# Minibinder design against a metaxin glutathione S-transferase domain-containing protein

The target was a metaxin glutathione S-transferase domain-containing protein from Protostomia.

Target sequence: MSSEGKVPFIHVGAFLVSELDPIIAFVNAKGFALTSHLSDIERSEMRAYMAMIDNILVNAELYLAWLDETVSSEVTRPRYGCPYPWPLNWILPLRKQSEVRARLSSNGWKDKNMKQVCEEVRICCQALSERLDQQQYFFGDKPTELDALVFGHLYTLITTELPVGQFADIIQQFSNLTNFCKHIEEEYFKD

Starting binder sequence: GSRVRVEVLPGKSLDELEDRIEELEEELKGPDDFRVVNYFPEPDEDDPDELMYYALVRYRTDD

Folding the sequences together gives this model.
């Protein structure tokens, strides 16, 4: 996915943001055009689901990437540090990990165990699955910023090989969400 | 059957959000196990000095 290699999820460092940058750049460049046809009610609803992702799903991703000992030590820290020469390649991941711990502590997520985090992910996926229903995109036959955001998060979680697979397993229980990701991959990222 | 449902509701204020939560509960005719699972604020895109408020609502319904 990235230009140089696999990285974990957004908000875990420059690597993750870089992997999602084309999607984020597309949404930013097309943001007004993508949502200009939505009613005020629809736009408010779109913002509600985007806020859920920013406040709940992102925190779960940060927890998995940085606070889970297995993932942080085996994947996140090495990959975050690998573009840098010694000693920055081990110092910068530790500084980033401290920043993430502080963020998750400030919003009460540091004290959650993985079972509780997985339940938050399941609830978010259920809300997204119910909003999508059997539609091609979240608001009908045209994509919006929500579609790009959901695709970026879910596709990354499904396709990133991690030693811990609970999030991917949860997402794959929602067949319309996985079909949604496949459709967008085929439409926008096909050769 | 009975199934668990989840919705996300927006509001420009906590009062408006509570009104929307009440409206949803009335619309569903008092569903079982109705509760707000989480509240979360976000800066308003139109006015970054103001907050928008969101609720993640969970309830049980008959299909």
């Amino acid at each position: 996915m990235s230009s140089e290699g696999k990285v974990p999820f957004i908000h875990v460092g420059a690597f993750l943001v870089s992997e999602l940058d084309p999607i984020i750049a597309f949404v930013n460049a097309k943001g007004f055009a993508l949502t200009s046809h939505l009613s005020d009610i629809e736009r408010s609803e779109m913002r509600a689901y985007m806020a859920m992702i920013d406040n709940i799903l992102v925190n779960a991703e940060l927890y998995l990437a940085w606070l889970d000992e297995t993932v942080s030590s085996e994947v996140t820290r090495p990959r975050y540090g690998c573009p840098y020469p010694w000693p920055l390649n081990w110092i910068l991941p530790l500084r980033k990990q401290s920043e993430v711990r502080a963020r998750l502590s400030s919003n009460g997520w540091k004290d959650k165990n993985m079972k509780q985090v997985c339940e938050e992910v399941r609830i978010c996926c259920q809300a997204l699955s119910e909003r999508l229903d059997q539609q091609q995109y979240f608001f009908g036959d045209k994509p919006t910023e929500l579609d790009a955001l959901v695709f970026g998060h879910l596709y990354t979680l499904i396709t990133t090989e991690l030693p811990v697979g609970q999030f991917a397993d949860i997402i794959q229980q929602f067949s319309n969400l996985t079909n949604f990701c496949k459709h967008i991959e085929e439409e926008y990222f096909k050769d | 059957g009975s199934r668990v449902r989840v919705e996300v509701l927006p509001g420009k204020s906590l009062d408006e959000l509570e009104d929307r939560i009440e409206e949803l509960e009335e619309e569903l005719k008092g569903p079982d196990d109705f509760r707000v699972v989480n509240y979360f604020p976000e800066p308003d895109e139109d006015d970054p000095d103001e907050l928008m408020y969101y609720a993640l609502v969970r309830y049980r319904t008959d299909d």

Nothing here was measured experimentally; all structures and effects on binding are computational predictions.

Step 1. F40D replaced an aromatic residue in the binder's second strand that had rested against target A51, M52, N55 and I56. The replacement was predicted to diminish binding greatly, and the parent sequence was kept. The variant could not be placed reliably on the target. Aspartate is short, charged and costly to remove from water, so it was probably a poor substitute for a ring covering this largely nonpolar stretch of helix.

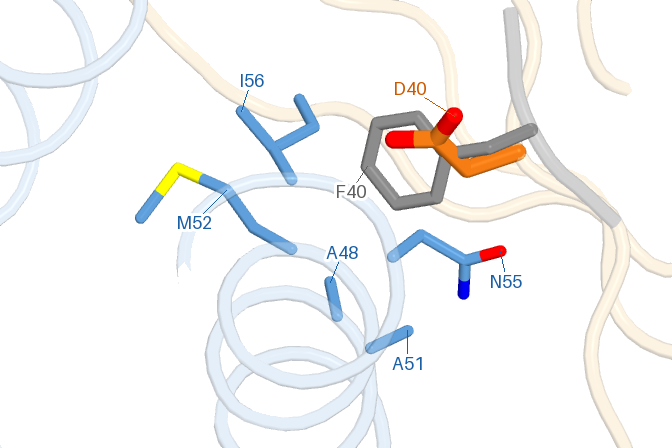
F40D overlaid on the parent's pose near target A48, A51, M52, N55 and I56, with the old side chain in gray, the new one in orange and target residues in blue. Throughout, dashed lines are the polar contacts of just the one model drawn; the text counts only contacts that most of the models share.

Step 2. V4L/V8I/P10Q altered the binder's first strand, where V4 had made a backbone hydrogen bond to target Q126, V8 had lain against target A48, Y49 and M52, and P10 had touched A48. Predicted binding was sharply reduced, so none of these replacements was retained. No dependable binding geometry emerged to show why. Losing the rigid proline beside A48 may have mattered, but its effect could not be separated from those of the two larger aliphatic side chains.

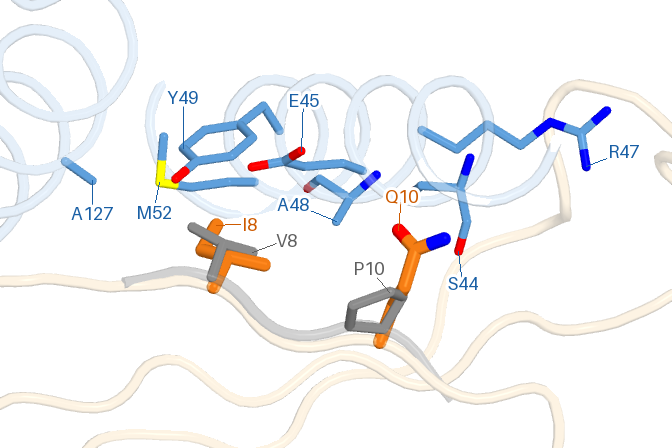
V8I/P10Q superimposed on the parent's pose, with target S44, E45, R47, A48, Y49, M52 and A127.

Step 3. R20L/N38K/E45W changed binder R20, which had grazed target S44, N38, which had lightly touched target I56 and E120, and E45, a loop residue in a salt bridge with target R47. Predicted binding was essentially unchanged, and the parent sequence stayed. L20 made no lasting contact, K38 lay against I56 and paired with E120, and W45 rested on target R47 and M50. Meanwhile, binder F40 lost contact with I56, and binder R58 moved away from both its salt-bridge partner, target E119, and the like-charged target R122. The gains and losses may have roughly cancelled.

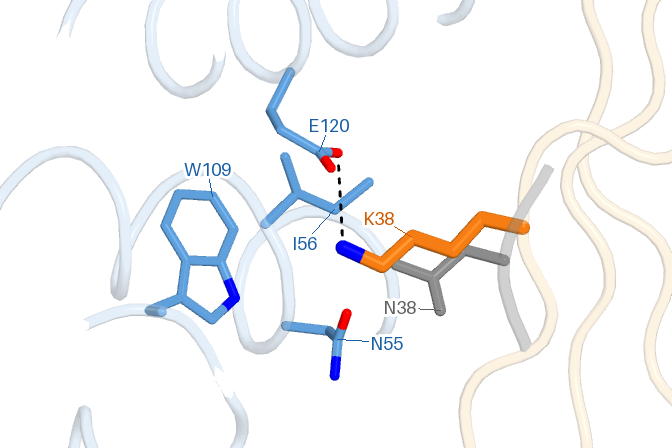
N38K shown with target N55, I56, W109 and E120.

Step 4. V8T/F40E/E42V involved binder V8 and F40, which had covered neighboring patches around target M52. Binder E42 had touched target A51 and hydrogen-bonded to N55 while sitting close to the like-charged target D54. The modelled interface deteriorated severely, and the variant was dropped. Its position on the target was uncertain. Glutamate at position 40 probably repeated the problem seen with aspartate, and threonine added polarity to a nonpolar contact, although no replacement was tested separately here.

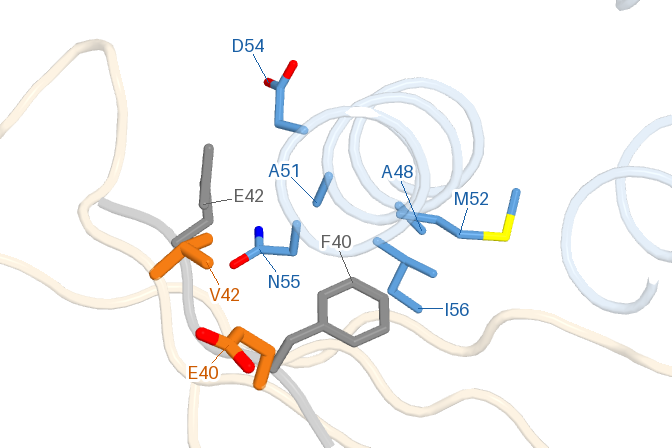
F40E/E42V laid over the parent's pose beside target A48, A51, M52, D54, N55 and I56.

Step 5. V6A/E42I/E45D shortened binder V6, which had sat against target I123, Q126 and A127. It also replaced binder E42, next to target A51, D54 and N55, and binder E45, the partner of target R47. The combination was predicted to weaken binding and was not carried forward. Without a trustworthy pose, the new contacts were unknown. Alanine may have covered too little of the target helix at position 6, but either of the other replacements could have contributed.

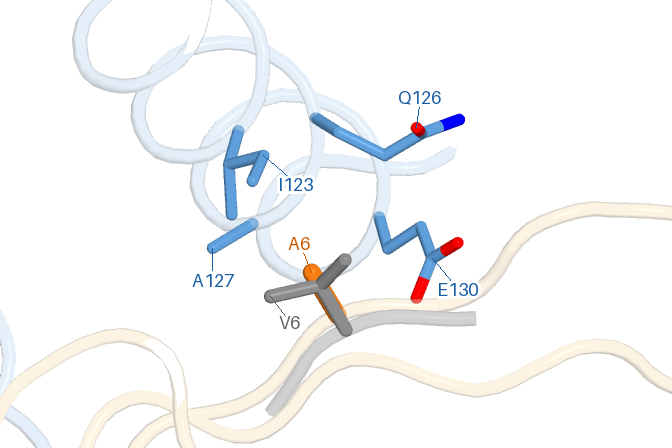
V6A shown with target I123, Q126, A127 and E130.

Step 6. V4M/R20Y/R58K replaced binder V4, whose backbone had bonded to target Q126, R20, at the fringe near target S44, and R58, which had paired with target E119 close to R122. Predicted binding fell steeply, leaving the starting design as the parent sequence. The variant found no well-defined placement. The old contacts offered little explanation, since lysine kept the positive charge and methionine could in principle make the same backbone bond.

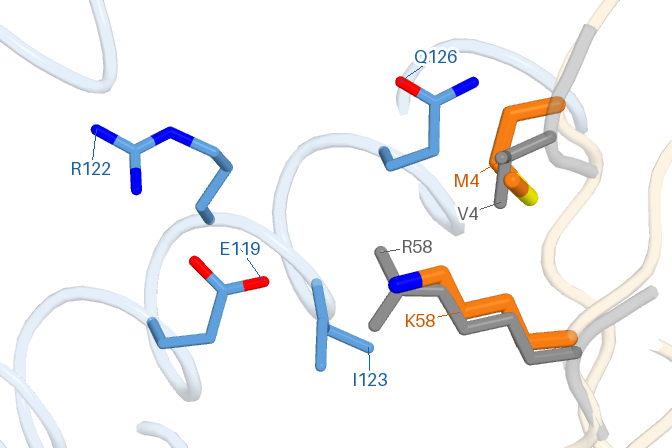
V4M/R58K shown with target E119, R122, I123 and Q126.

Step 7. E7K reversed the charge of a residue in the binder's first strand that had made no persistent contact with the target. This single replacement was predicted to diminish binding and was set aside. The modelled complex was no longer reliable, a result that direct contacts did not explain.

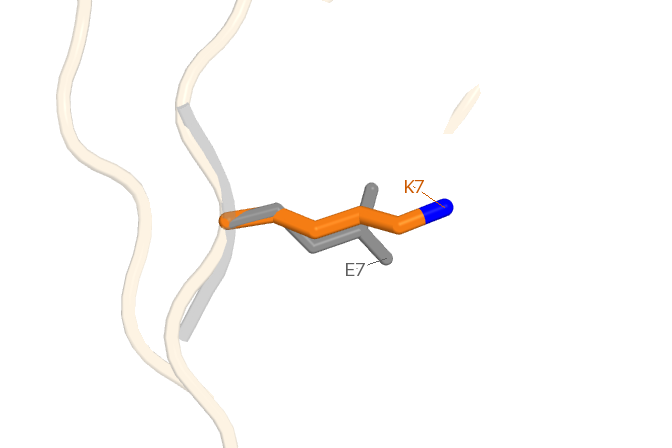
E7K on the binder, with no target residue near enough to be drawn.

Step 8. V6M/V8I/P41T enlarged binder V6, which had touched target I123, Q126 and A127, and V8, which had touched target A48, Y49 and M52. It also replaced binder P41, which had only brushed target N55. The modelled interface improved, and this variant became the parent sequence. M6 lay on Q126 and A127, I8 kept the partners of V8, and T41 made a backbone hydrogen bond to N55. Binder R3 added a salt bridge to target D133, and binder L56 shifted from I123 to A127, while the V4 bond to Q126 and the R58 bridge to target E119 disappeared. Unlike proline, threonine has a backbone NH to donate, which may have helped alongside fuller nonpolar packing. No single replacement could be credited, though I8, also present in step 2, was evidently acceptable in this setting.

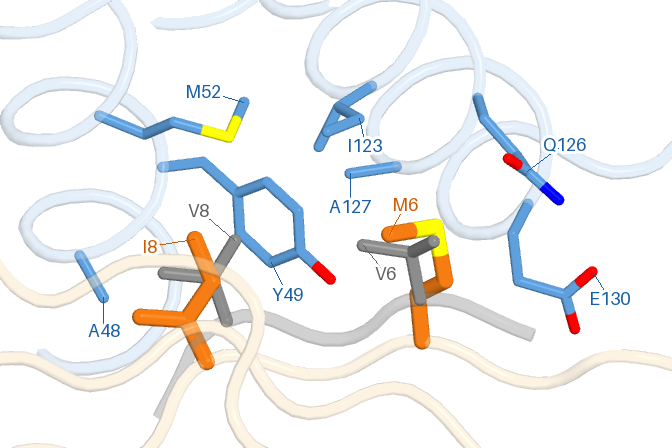
V6M/V8I shown with target A48, Y49, M52, I123, Q126, A127 and E130.

Step 9. E7K/P10Q/V37P changed binder residues that had only skimmed the target, E7 at Y49, P10 at S44 and V37 at I123. The modelled interface was about as good as before, and the parent sequence was retained. K7 had no stable partner, Q10 formed hydrogen bonds with target S44, including its backbone, and P37 remained in slight contact with I123. Binder L56 traded target A127 for M52 and I123. Hydrogen bonds at an exposed edge compete with water, which might explain why the new ones brought no net benefit.

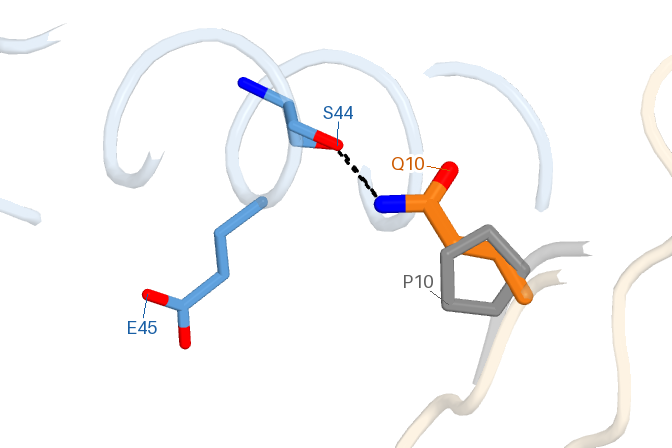
P10Q shown with target S44 and E45.

Step 10. I8F/N38L/Y54D replaced binder I8, seated on target A48, Y49 and M52, N38, hydrogen-bonded to target E120, and Y54, a third-strand residue lying over target A48 and A51. Predicted binding was drastically reduced, and the variant was discarded. It had no credible docked arrangement. Aspartate would have put a charge where a ring had covered the alanines, phenylalanine may have crowded position 8, and leucine could not keep a side-chain hydrogen bond. Their shares of the loss were unresolved.

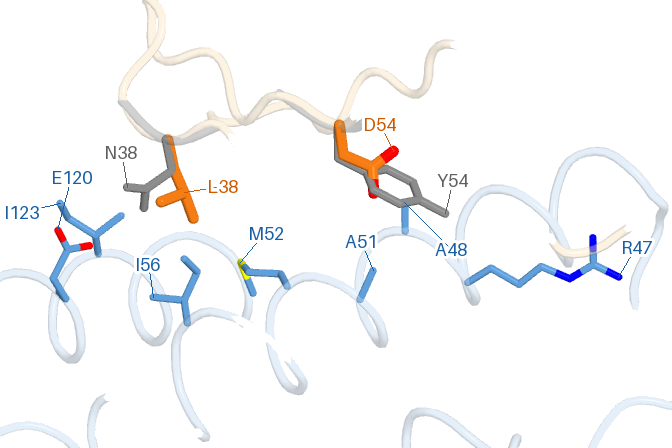
N38L/Y54D overlaid on the parent's pose, with target R47, A48, A51, M52, I56, E120 and I123.

Step 11. E42A removed a binder glutamate that had rested on target A51 close to the negatively charged target D54. The replacement was predicted to strengthen binding and joined the parent sequence. A42 made only slight contact with target A51 and N55, so the benefit probably came from relieving repulsion between the two acids. E42V and E42I had removed the same charge in steps 4 and 5, but accompanying replacements, or their own branched side chains, could have masked any gain.

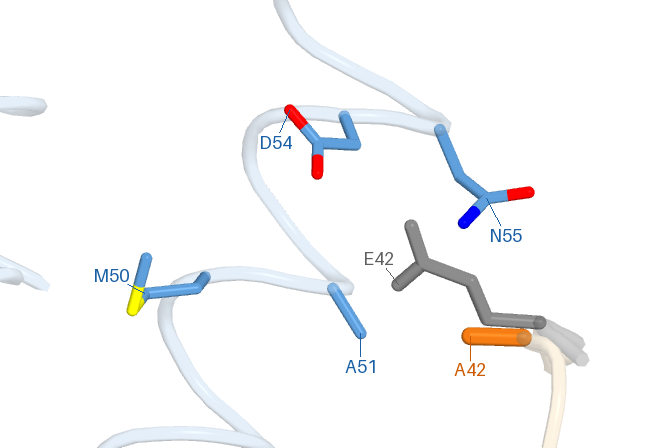
E42A shown with target M50, A51, D54 and N55.

Step 12. V4L/E7K/N38A altered binder V4, in light contact with target Q126 and E130, E7, which had grazed target Y49, and N38, which had lain against target I56 and hydrogen-bonded to E120. Together they were predicted to boost binding, and all were carried into the parent sequence. L4 remained marginal, K7 had no regular contact, and A38 only brushed I56, giving up the bond to E120. Binder R58 gained a hydrogen bond to target Q126. These contacts did not readily explain the gain, though a smaller residue at position 38 may have let the sheet settle differently. E7K had been unfavorable alone in step 7, so its effect appeared to depend on the surrounding sequence.

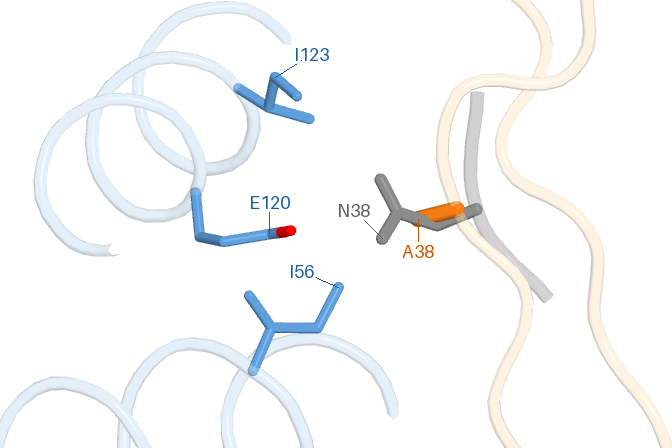
N38A shown with target I56, E120 and I123.

Step 13. R5N/I8Y/F40K replaced binder R5, which had formed a salt bridge with target E130, along with I8 and F40, which had covered the target helix from A48 to I56. A large loss of binding was predicted, and the parent sequence stood. The variant could not be positioned with confidence. Lysine probably suited the nonpolar patch under position 40 as poorly as the acids had, although the removal of R5 and the bulk of Y8 were also plausible causes.

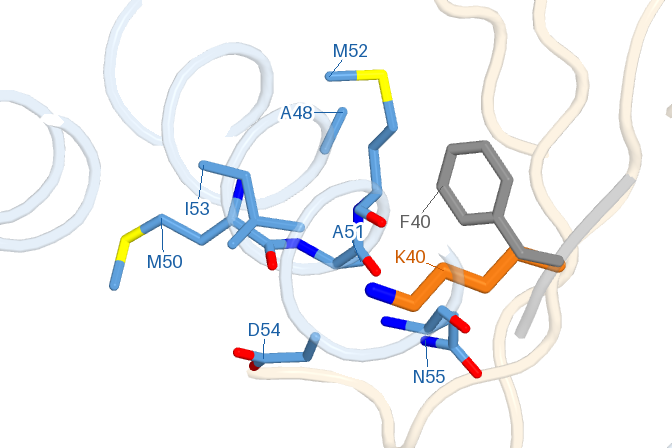
F40K superimposed on the parent's pose, with target A48, M50, A51, M52, I53, D54 and N55.

Step 14. R3E/R5L/E45M replaced binder R3, salt-bridged to target E130 and D133, R5, also paired with E130, and E45, which by then simply rested against target R47. Predicted binding was reduced, and the replacements were not kept. E3 had no sustained contact, L5 scarcely reached E130, and M45 still lay on R47. Binder D46 gained a salt bridge to R47, while binder R58 lost its bond to target Q126. The likeliest cause was the loss of both arginines facing the acidic patch, though neither was tested alone.

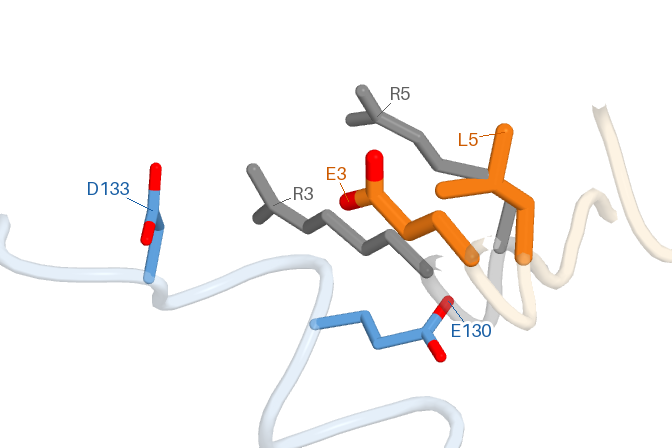
R3E/R5L shown with target E130 and D133.

Step 15. G11A/D32E/V37P changed binder G11 and D32, neither of which had consistently touched the target, and V37, which had come to rest on target I123. Predicted binding was effectively unchanged, so the parent sequence was kept. A11 and E32 likewise stayed out of steady contact, and P37 took over the packing against I123. Proline apparently served about as well as valine for this small nonpolar contact.

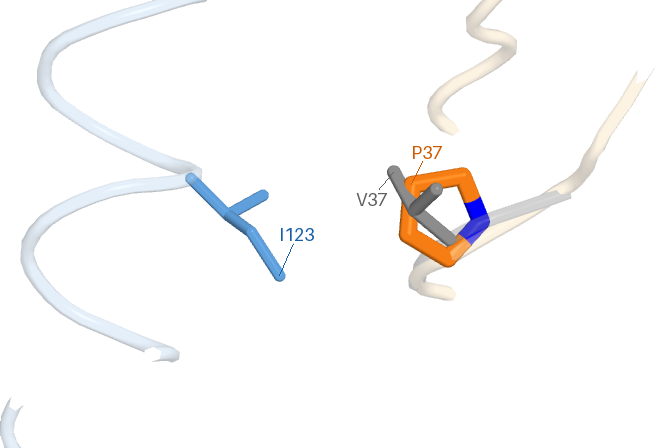
V37P shown with target I123.

The best design overall came from step 12 and carried V4L/V6M/E7K/V8I/N38A/P41T/E42A. Its interface was modelled with confidence, and its predicted binding was greatly improved over the start.

Final binder sequence: GSRLRMKILPGKSLDELEDRIEELEEELKGPDDFRVVAYFTAPDEDDPDELMYYALVRYRTDD

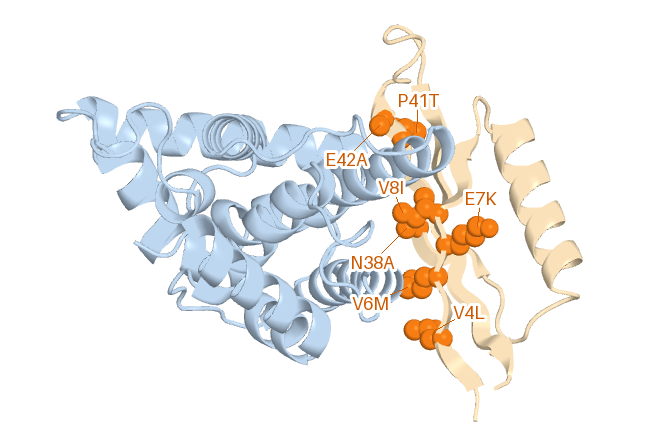
The whole final complex, with the target in pale blue, the binder in pale orange and side chains that differ from the start as orange spheres.

For this target, the predictions favored a binder sheet laying nonpolar side chains across the helical surfaces at A48 to I56 and I123 to A127. The clearest preference was at binder position 40, where phenylalanine covered target A51, M52, N55 and I56, and every variant with a charge there fared far worse. Binder I8 on target A48, Y49 and M52 and binder Y54 on A48 and A51 extended that patch. Valine or isoleucine suited position 8, whereas threonine and aromatic residues appeared only in unfavorable combinations. On the other helix, binder M6 covered target Q126 and A127, binder L56 touched A127, and valine or proline at position 37 met I123.

Around this core, the predictions favored arginines at binder positions 3 and 5 facing target E130 and D133, and a small neutral residue at position 42 beside target D54. The best design also had hydrogen bonds from the binder's T41 backbone to target N55 and from binder R58 to target Q126, while extra polar contacts with target S44 or E120 brought no evident advantage. The modelling argued against charge on the nonpolar patch, an acid next to target D54 and, less directly, shrinking position 6 or removing the arginine pair.